# Minibinder mutations against a TACK group nuclease domain protein

The target is a Phage-Barnase-EndoU-ColicinE5/D-RelE like nuclease 3 domain-containing protein from the TACK group, possibly a single domain of it: MKDLAIYNILTINGACRETDRGAMKVRFSKRVLNHIVKRHPEVEAHVHKIAETVEYPEVIIRGTRGELKALKFYPALPIGPKYLVVVYREIHEEKVIITAYFTSNLAKIRGEIIWIK

The starting design is an 89-residue minibinder: GLEAELLQVRETIGFLKLRIWLLEYQERMAKKEIRKYERASGGKDPEDRRLIRLNKAIIRILRAMMRIARGKKKANQAREAELRALIAQ

Modelled complex:
């Protein structure tokens, strides 16, 4: 059984498309989306925020293994105000999503802050 | 209205939490720089002493900014509680 996302580049189309703004494309696999939702069920209704957070973060953090973490605050979620953390890598000028989760606890986020809005 | 103000206050609190977290990070980095220079020369080298003094001054500024941001966060949290009570009437 093949995971189509390993062999395909999926472009997340939203209000802030890469082609409209010159930004790198954000890429999701179906397998990665399924893993995100399984581990973090609260993300299921908010998948569109993953691309939004990567494209318009408040903070970018570099982890110890070279992964990047985009952070954005969402004040009006049904579950209350939360920060979305999107973990990704930049590969061949694309942003490949690894995982995403909501948190209210910024102190748990590890890594070097490399960019602030 | 009251509900619009509540949303704005909650947004302000969230951004103040981010600002405080970033200020705390910057303080930790300045402290790390001080320890680096103290280990390298025991604080005896004149250039290292100058850099230690600079980072200590930066820490004082960061702490002042943190006090202001924490005060604003506390005030907004109090206003949030007040707005929730008013809306519940």
């Amino acid at each position: 059984m093949k995971d189509l996302a390993i062999y395909n580049i999926l472009t997340i189309n939203g209000a802030c498309r890469e082609t409209d703004r010159g930004a790198m494309k954000v890429r999701f696999s179906k397998r990665v989306l399924n893993h995100i939702v399984k581990r973090h069920p609260e993300v299921e209704a908010h998948v569109h925020k993953i691309a939004e957070t990567v494209e318009y973060p408040e903070v970018i953090i570099r982890g110890t293994r070279g992964e990047l973490k985009a952070l954005k605050f969402y004040p009006a979620l049904p579950i209350g105000p939360k920060y979305l953390v999107v973990v990704y890598r930049e590969i061949h000028e694309e942003k490949v999503i690894i995982t995403a989760y909501f948190t209210s606890n910024l102190a748990k986020i590890r890594g070097e802050i490399i960019w602030i809005k | 209205g009251l509900e619009a103000e509540l949303l704005q206050v909650r947004e302000t609190i969230g951004f103040l939490k981010l600002r405080i977290w970033l200020l705390e990070y910057q303080e930790r980095m300045a402290k790390k720089e001080i320890r680096k220079y103290e280990r390298a020369s025991g604080g005896k080298d004149p250039e290292d002493r100058r850099l230690i003094r600079l980072n200590k001054a930066i820490i004082r500024i960061l702490r002042a900014m943190m006090r202001i941001a924490r005060g604003k966060k506390k005030a907004n949290q109090a206003r949030e509680a007040e707005l929730r009570a008013l809306i519940a009437q």

The site is largely hydrophobic, spanning target strands (Glu58, Val59, Ile61, Leu71, Phe73, Tyr83, Ile113, Ile116), loops (Pro75, Pro81, Ile109) and helical Leu106. The binder lays its first helix across it, from Arg10 to Tyr25. All structures and binding effects here are computed predictions, not experimental measurements.

Each variant is made from and compared with the current lead, initially the starting design.

## Phe15 to Tyr and Leu22 to Ser

Binder Phe15 rests against target Glu58 and Phe73, and binder Leu22 against target Val59, Ile113 and Ile116. With Tyr and Ser in their places, predicted binding is greatly reduced. No reliable pose emerges. Serine may leave a hydrophobic patch uncovered, but this variant cannot separate the mutations.

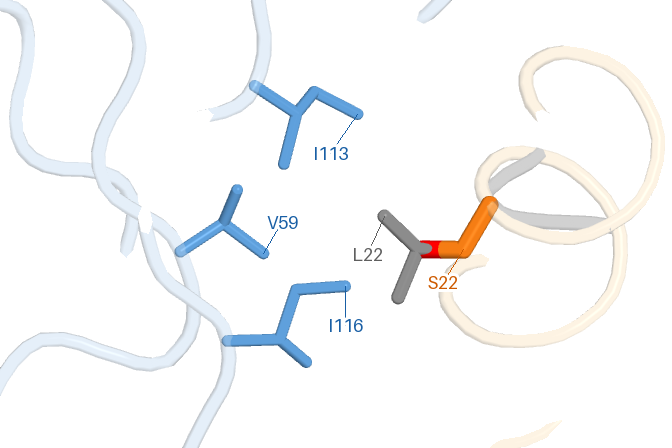
Leu22 to Ser, overlaid on the earlier pose, with the old side chain gray, the new one orange and target Val59, Ile113 and Ile116 blue. Each close-up shows one of several predicted models, with close polar atoms joined by dashes; the text counts only contacts that most of the models share.

## Phe15 to Met

Methionine replaces the ring lying against target Glu58 and Phe73. Predicted binding is essentially unchanged, and the current lead stays. Met15 keeps both contacts while binder Leu7 gains target Ala76, so the ring appears dispensable.

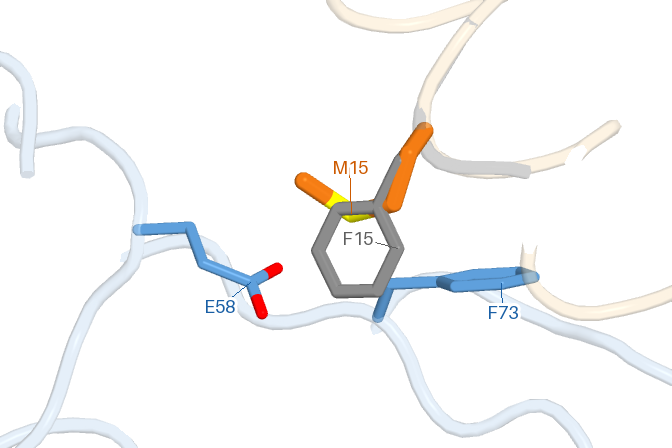
Phe15 to Met beside target Glu58 and Phe73.

## Trp21 to Val

Binder Trp21 touches target Val59, Ile61, Leu71, Leu106, Ile109 and Ile113, and hydrogen-bonds to the Leu106 backbone. With valine, predicted binding is sharply reduced. The binder has no dependable placement, probably because valine is too small to fill this broad hydrophobic pocket.

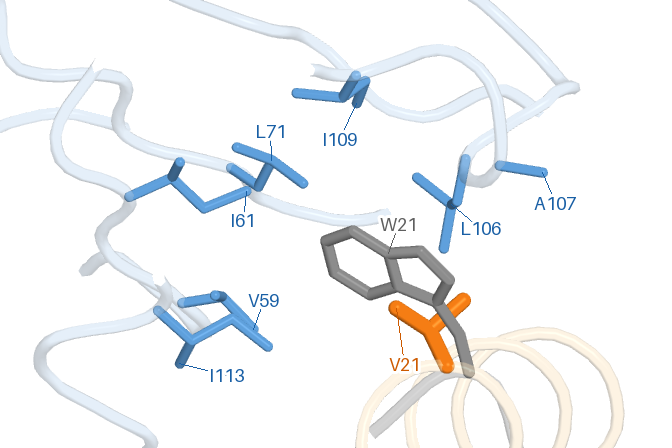
Trp21 to Val among target Ile61, Leu71, Leu106 and Ile109.

## Leu22 to His

Histidine replaces the leucine covering target Val59, Ile113 and Ile116. Predicted binding is greatly reduced, and the pose is uncertain. A polar ring likely suits these aliphatic neighbours poorly.

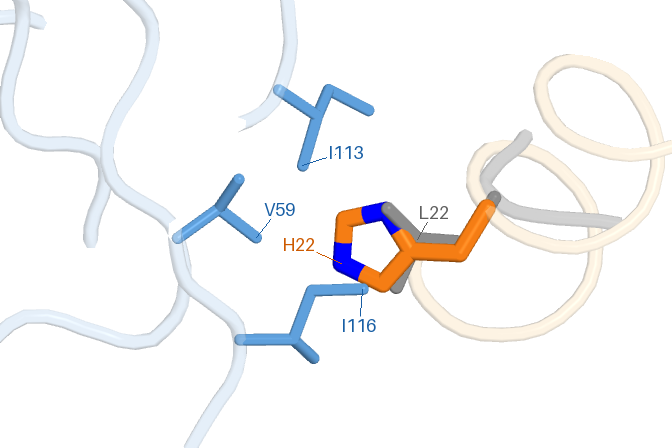
Leu22 to His, overlaid on the earlier pose, near target Val59, Ile113 and Ile116.

## Leu22 to Ile

The same leucine, against target Val59, Ile113 and Ile116, becomes its isomer. Predicted binding is improved, making this the current lead. In a shifted pose, Ile22 touches target Val59 and Ile116, and binder Tyr25 gains target Glu112. Branching nearer the backbone may seat the helix better while keeping the contact hydrophobic.

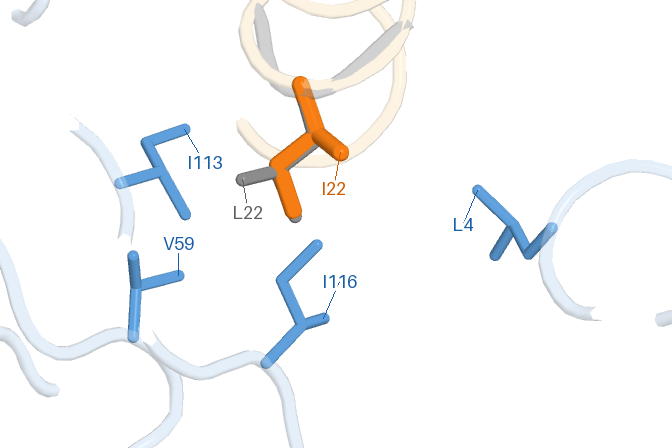
Leu22 to Ile, with the old binder overlaid on the new pose, near target Val59, Ile113 and Ile116.

## Leu18 to Glu and Ile61 to Asn

Binder Leu18 contacts target Glu58 and Leu106, while the binder's own Ile61, in its second helix, has no stable target contact. Mutating them to Glu and Asn leaves predicted binding greatly reduced, without a reliable pose. Glu18 could repel target Glu58, or Asn61 could disturb the binder's fold.

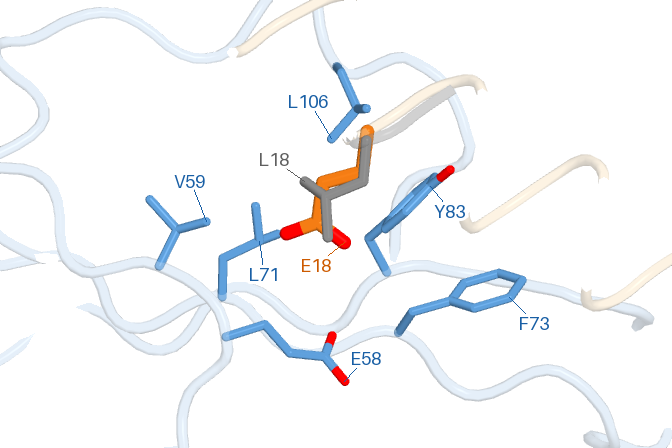
Leu18 to Glu, overlaid on the earlier pose, near target Glu58, Leu71 and Leu106.

## Tyr25 to Glu

Binder Tyr25 lies against target Glu112 and Ile113 and hydrogen-bonds to the Ile113 backbone. With glutamate, predicted binding is reduced. The pose shifts and Glu25 keeps only the Ile113 packing, although binder Leu18 gains target Leu71. Losing the ring's reach and hydroxyl is a plausible cause, perhaps compounded by negative charge near target Glu112.

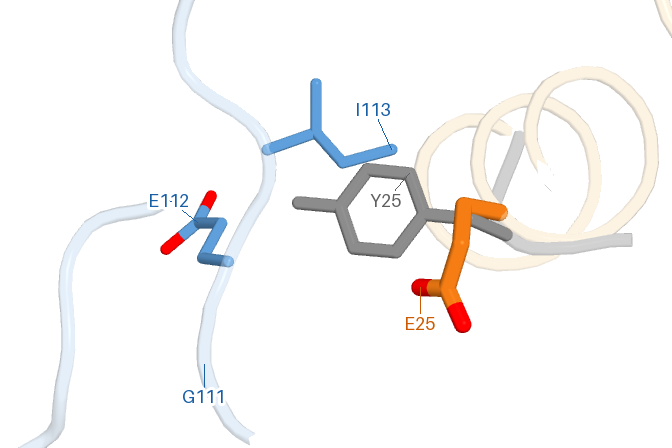
Tyr25 to Glu beside target Gly111, Glu112 and Ile113.

## Met65 to Phe

Binder Met65, in the second helix and without a lasting target contact, becomes phenylalanine. Predicted binding is about unchanged, so the mutation is not kept. The pose shifts and binder Gln26 meets target Ile12, but Phe65 itself remains unengaged.

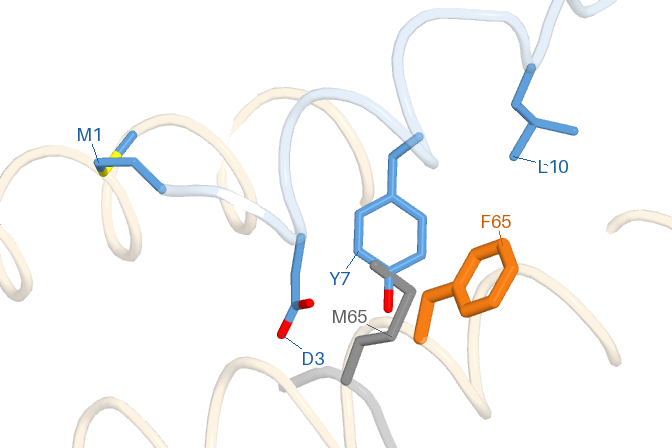
Met65 to Phe with target Met1, Asp3, Tyr7 and Leu10.

## Gly14 to Arg

Binder Gly14 hydrogen-bonds through its backbone to target Tyr83. When it becomes arginine, predicted binding is severely reduced. No convincing pose remains, suggesting that the helix passes too close here to admit a long side chain.

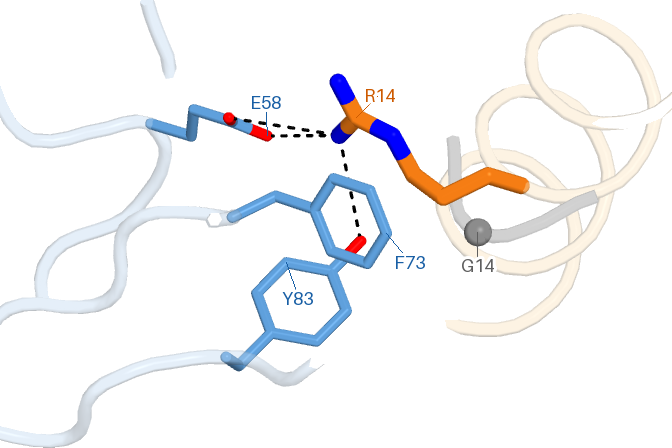
Gly14 to Arg near target Glu58, Phe73 and Tyr83.

## Glu11 to Lys

Lysine reverses the charge of binder Glu11, which leans on target Pro75. This leaves predicted binding essentially unchanged, and the current lead stands. Lys11 still touches Pro75 in a shifted pose, so the sign of the charge seems unimportant.

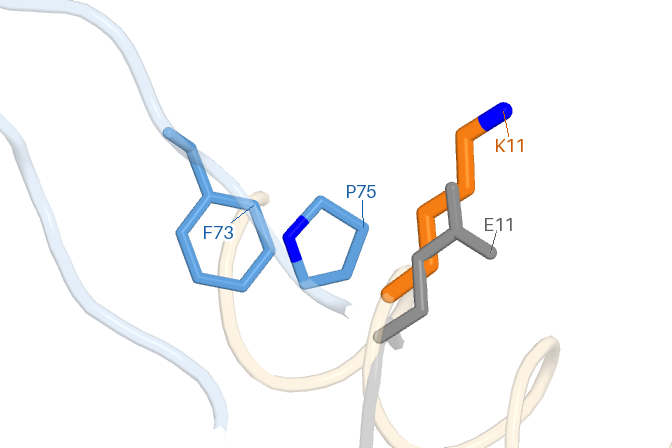
Glu11 to Lys beside target Phe73 and Pro75.

## Arg10 to Ile

In the current lead, binder Arg10 only grazes target Phe73 and Pro81. With isoleucine, predicted binding is improved, and the mutation is carried forward alongside Ile22. The pose adjusts and Ile10 settles against Pro81, whose nonpolar ring probably favors a compact hydrophobic partner.

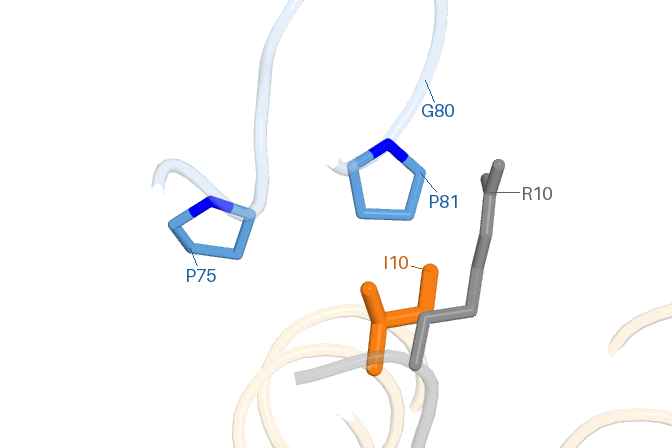
Arg10 to Ile near target Pro75, Gly80 and Pro81.

## Tyr25 to Leu

Leucine replaces the tyrosine lying along target Glu112 and Ile113. Predicted binding is reduced. Leu25 retains only Ile113. Binder Ile22 gains that same target residue, but binder Trp21 loses it, and binder Leu7 leaves target Ala76. Hydrophobicity alone apparently cannot replace tyrosine's long ring and hydroxyl.

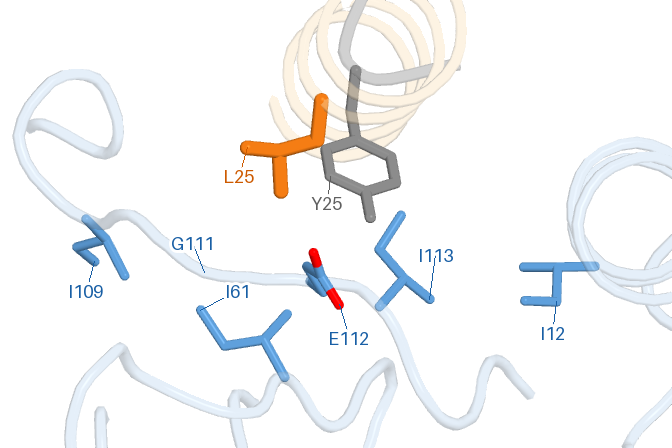
Tyr25 to Leu near target Ile109, Glu112 and Ile113.

## Phe15 to Tyr

This mutation adds a hydroxyl to the ring contacting target Glu58 and Phe73. Predicted binding is roughly unchanged, and Phe15 stays. Tyr15 keeps both contacts and hydrogen-bonds to Glu58, but the pose shifts and binder Leu18 loses Glu58, possibly offsetting the gain. This tolerance points to Ser22 as the problem in the earlier pairing, though the backgrounds differ.

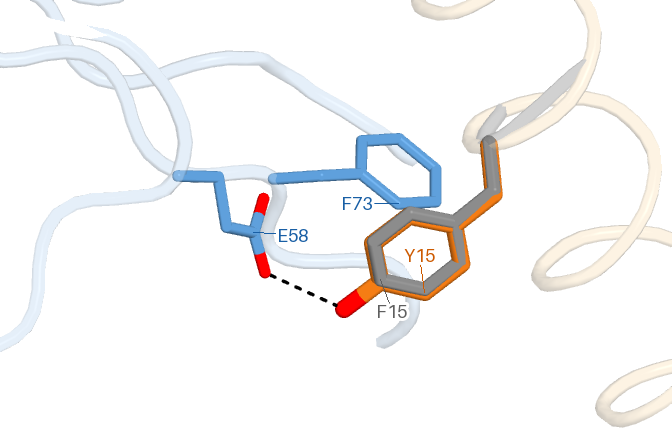
Phe15 to Tyr beside target Glu58 and Phe73.

## Gly14 to Lys and Met29 to Ile

Binder Gly14, whose backbone bonds to target Tyr83, becomes lysine, and binder Met29, further along the helix without a stable contact, becomes isoleucine. Predicted binding is greatly reduced, with no trustworthy pose. Crowding at position 14 would match the arginine result, although Ile29 may contribute.

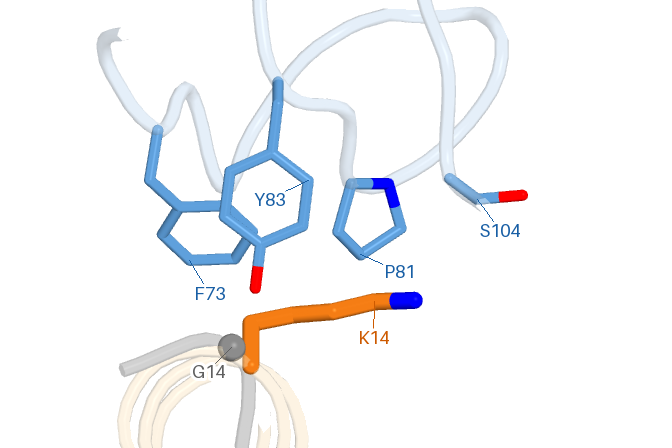
Gly14 to Lys near target Phe73, Pro81 and Tyr83.

## Leu51 to Ile

Binder Leu51, in the second helix, makes no consistent target contact. With isoleucine, predicted binding is effectively unchanged and the current lead is retained. The pose shifts, but Ile51 also stays out of the interface.

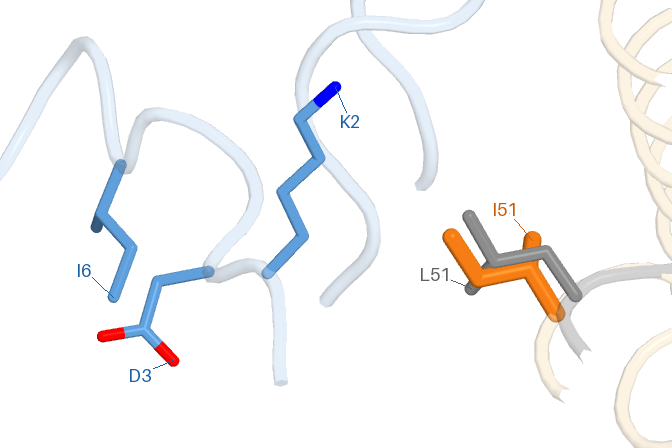
Leu51 to Ile with target Lys2, Asp3 and Ile6.

## Phe15 to Gln and Trp21 to Phe

Glutamine replaces binder Phe15 against target Glu58 and Phe73, while phenylalanine replaces binder Trp21, which fills the hydrophobic pocket and bonds to target Leu106. Predicted binding is about unchanged, and neither mutation is kept.

Gln15 hydrogen-bonds to target Glu58. Phe21 loses the backbone bond but still touches target Ile61, Leu106 and Ile113. Binder Ile22 gains target Ile113, and binder Leu18 loses target Leu106. A smaller aromatic ring seems sufficient, at least in this pairing.

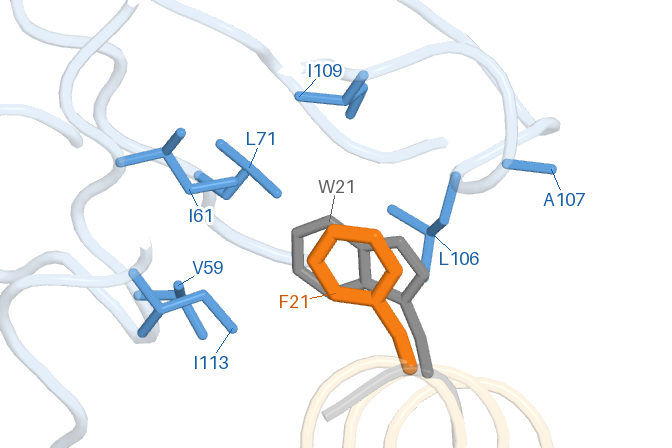
Trp21 to Phe among target Ile61, Leu71, Leu106 and Ile113.

## Glu11 to Tyr and Phe15 to Met

Binder Glu11, on target Pro75, becomes tyrosine, and binder Phe15, on target Glu58 and Phe73, becomes methionine. Predicted binding is improved, and both mutations join the current lead. Tyr11 spans target Phe73 and Pro75, while Met15 preserves the old contacts. Since Met15 alone is neutral in the starting design, the added ring is the likelier cause, though Tyr11 is not tested alone.

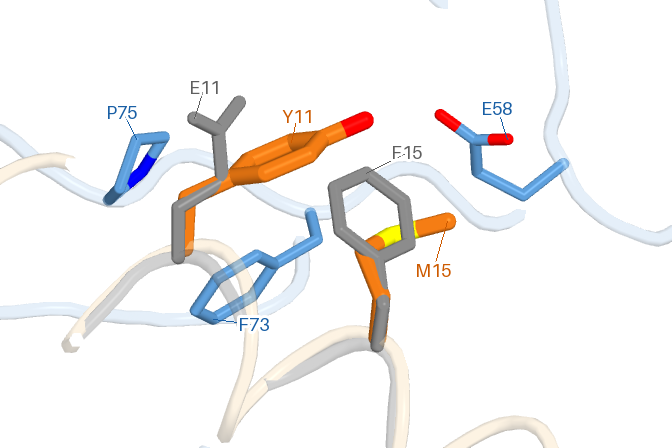
Glu11 to Tyr and Phe15 to Met beside target Glu58, Phe73 and Pro75.

## Trp21 to Ile and Leu54 to Val

Isoleucine replaces the pocket-filling binder Trp21, and valine replaces binder Leu54, which brushes target Met1 from the second helix. Predicted binding is sharply reduced. Ile21 reaches only target Leu106, Val54 has no stable contact, and binder Tyr25 loses its hydrogen bond to target Ile113. An underfilled pocket is the likely reason, as with Val21, though the mutations are not separated.

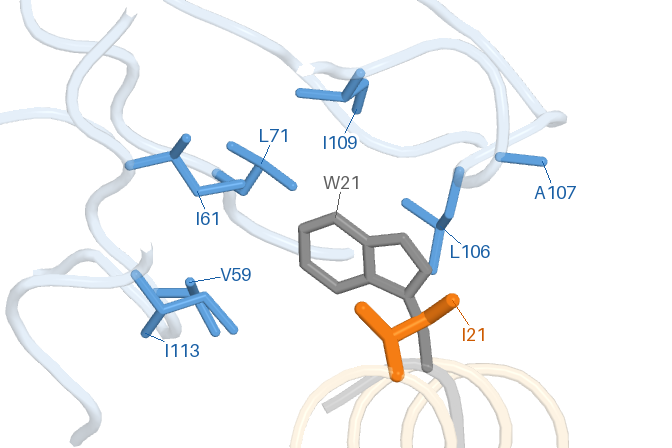
Trp21 to Ile among target Ile61, Leu71, Leu106 and Ile113.

## Leu18 to Tyr and Glu33 to Asp

Binder Leu18 sits against target Glu58, Val59 and Leu106, while binder Glu33, on the same helix, has no lasting contact. With Tyr and Asp there, predicted binding is greatly reduced and the placement is unreliable. Tyrosine may be too bulky or polar for this central position, but an effect of Asp33 on the helix cannot be excluded.

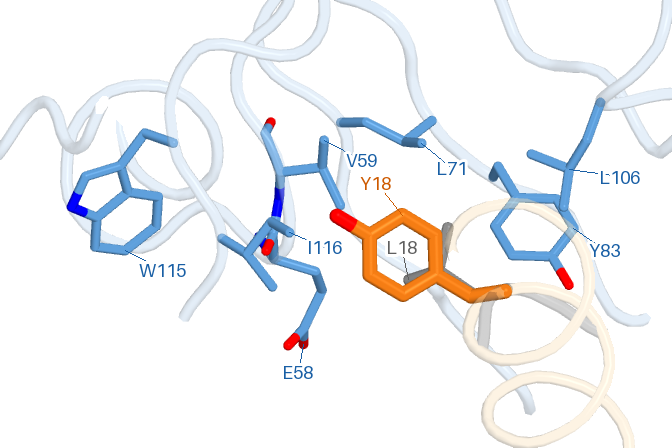
Leu18 to Tyr, overlaid on the earlier pose, near target Glu58, Val59 and Leu106.

## The final design and what the target favors

The best design combines Arg10 to Ile, Glu11 to Tyr, Phe15 to Met and Leu22 to Ile. Its predicted binding is greatly improved over the start, and its interface is modelled with confidence.

Final sequence: GLEAELLQVIYTIGMLKLRIWILEYQERMAKKEIRKYERASGGKDPEDRRLIRLNKAIIRILRAMMRIARGKKKANQAREAELRALIAQ

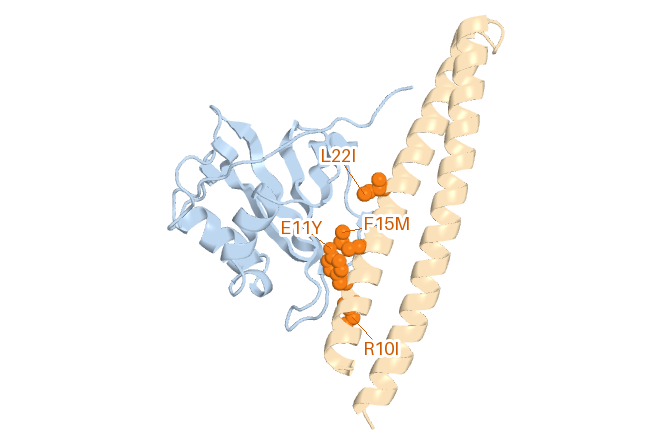
The final complex, with the target pale blue, the binder pale orange and side chains that differ from the start as orange spheres.

The predictions favor one helix presenting a mostly hydrophobic face. Binder position 21 needs an aromatic ring for the pocket around target Ile61 and Leu106, with Trp retained and Phe tolerated in one pairing. Beside it, binder Leu18 covers target Glu58, Val59 and Leu106, binder Ile22 fits target Val59 and Ile116, and binder Tyr25 reaches target Glu112 and the Ile113 backbone.

Toward the other end, the models favor keeping binder Gly14 against target Tyr83, with binder Leu7, Ile10 and Tyr11 offering nonpolar surface around target Pro75 and Pro81. Binder position 15 accepts varied side chains, and the second-helix mutations tried bring no predicted gain. The predictions argue against small aliphatic residues at 21, polar residues at 22, long side chains at 14 and removing the ring at 25. On evidence from paired mutations only, they also disfavor acidic or bulky residues at 18.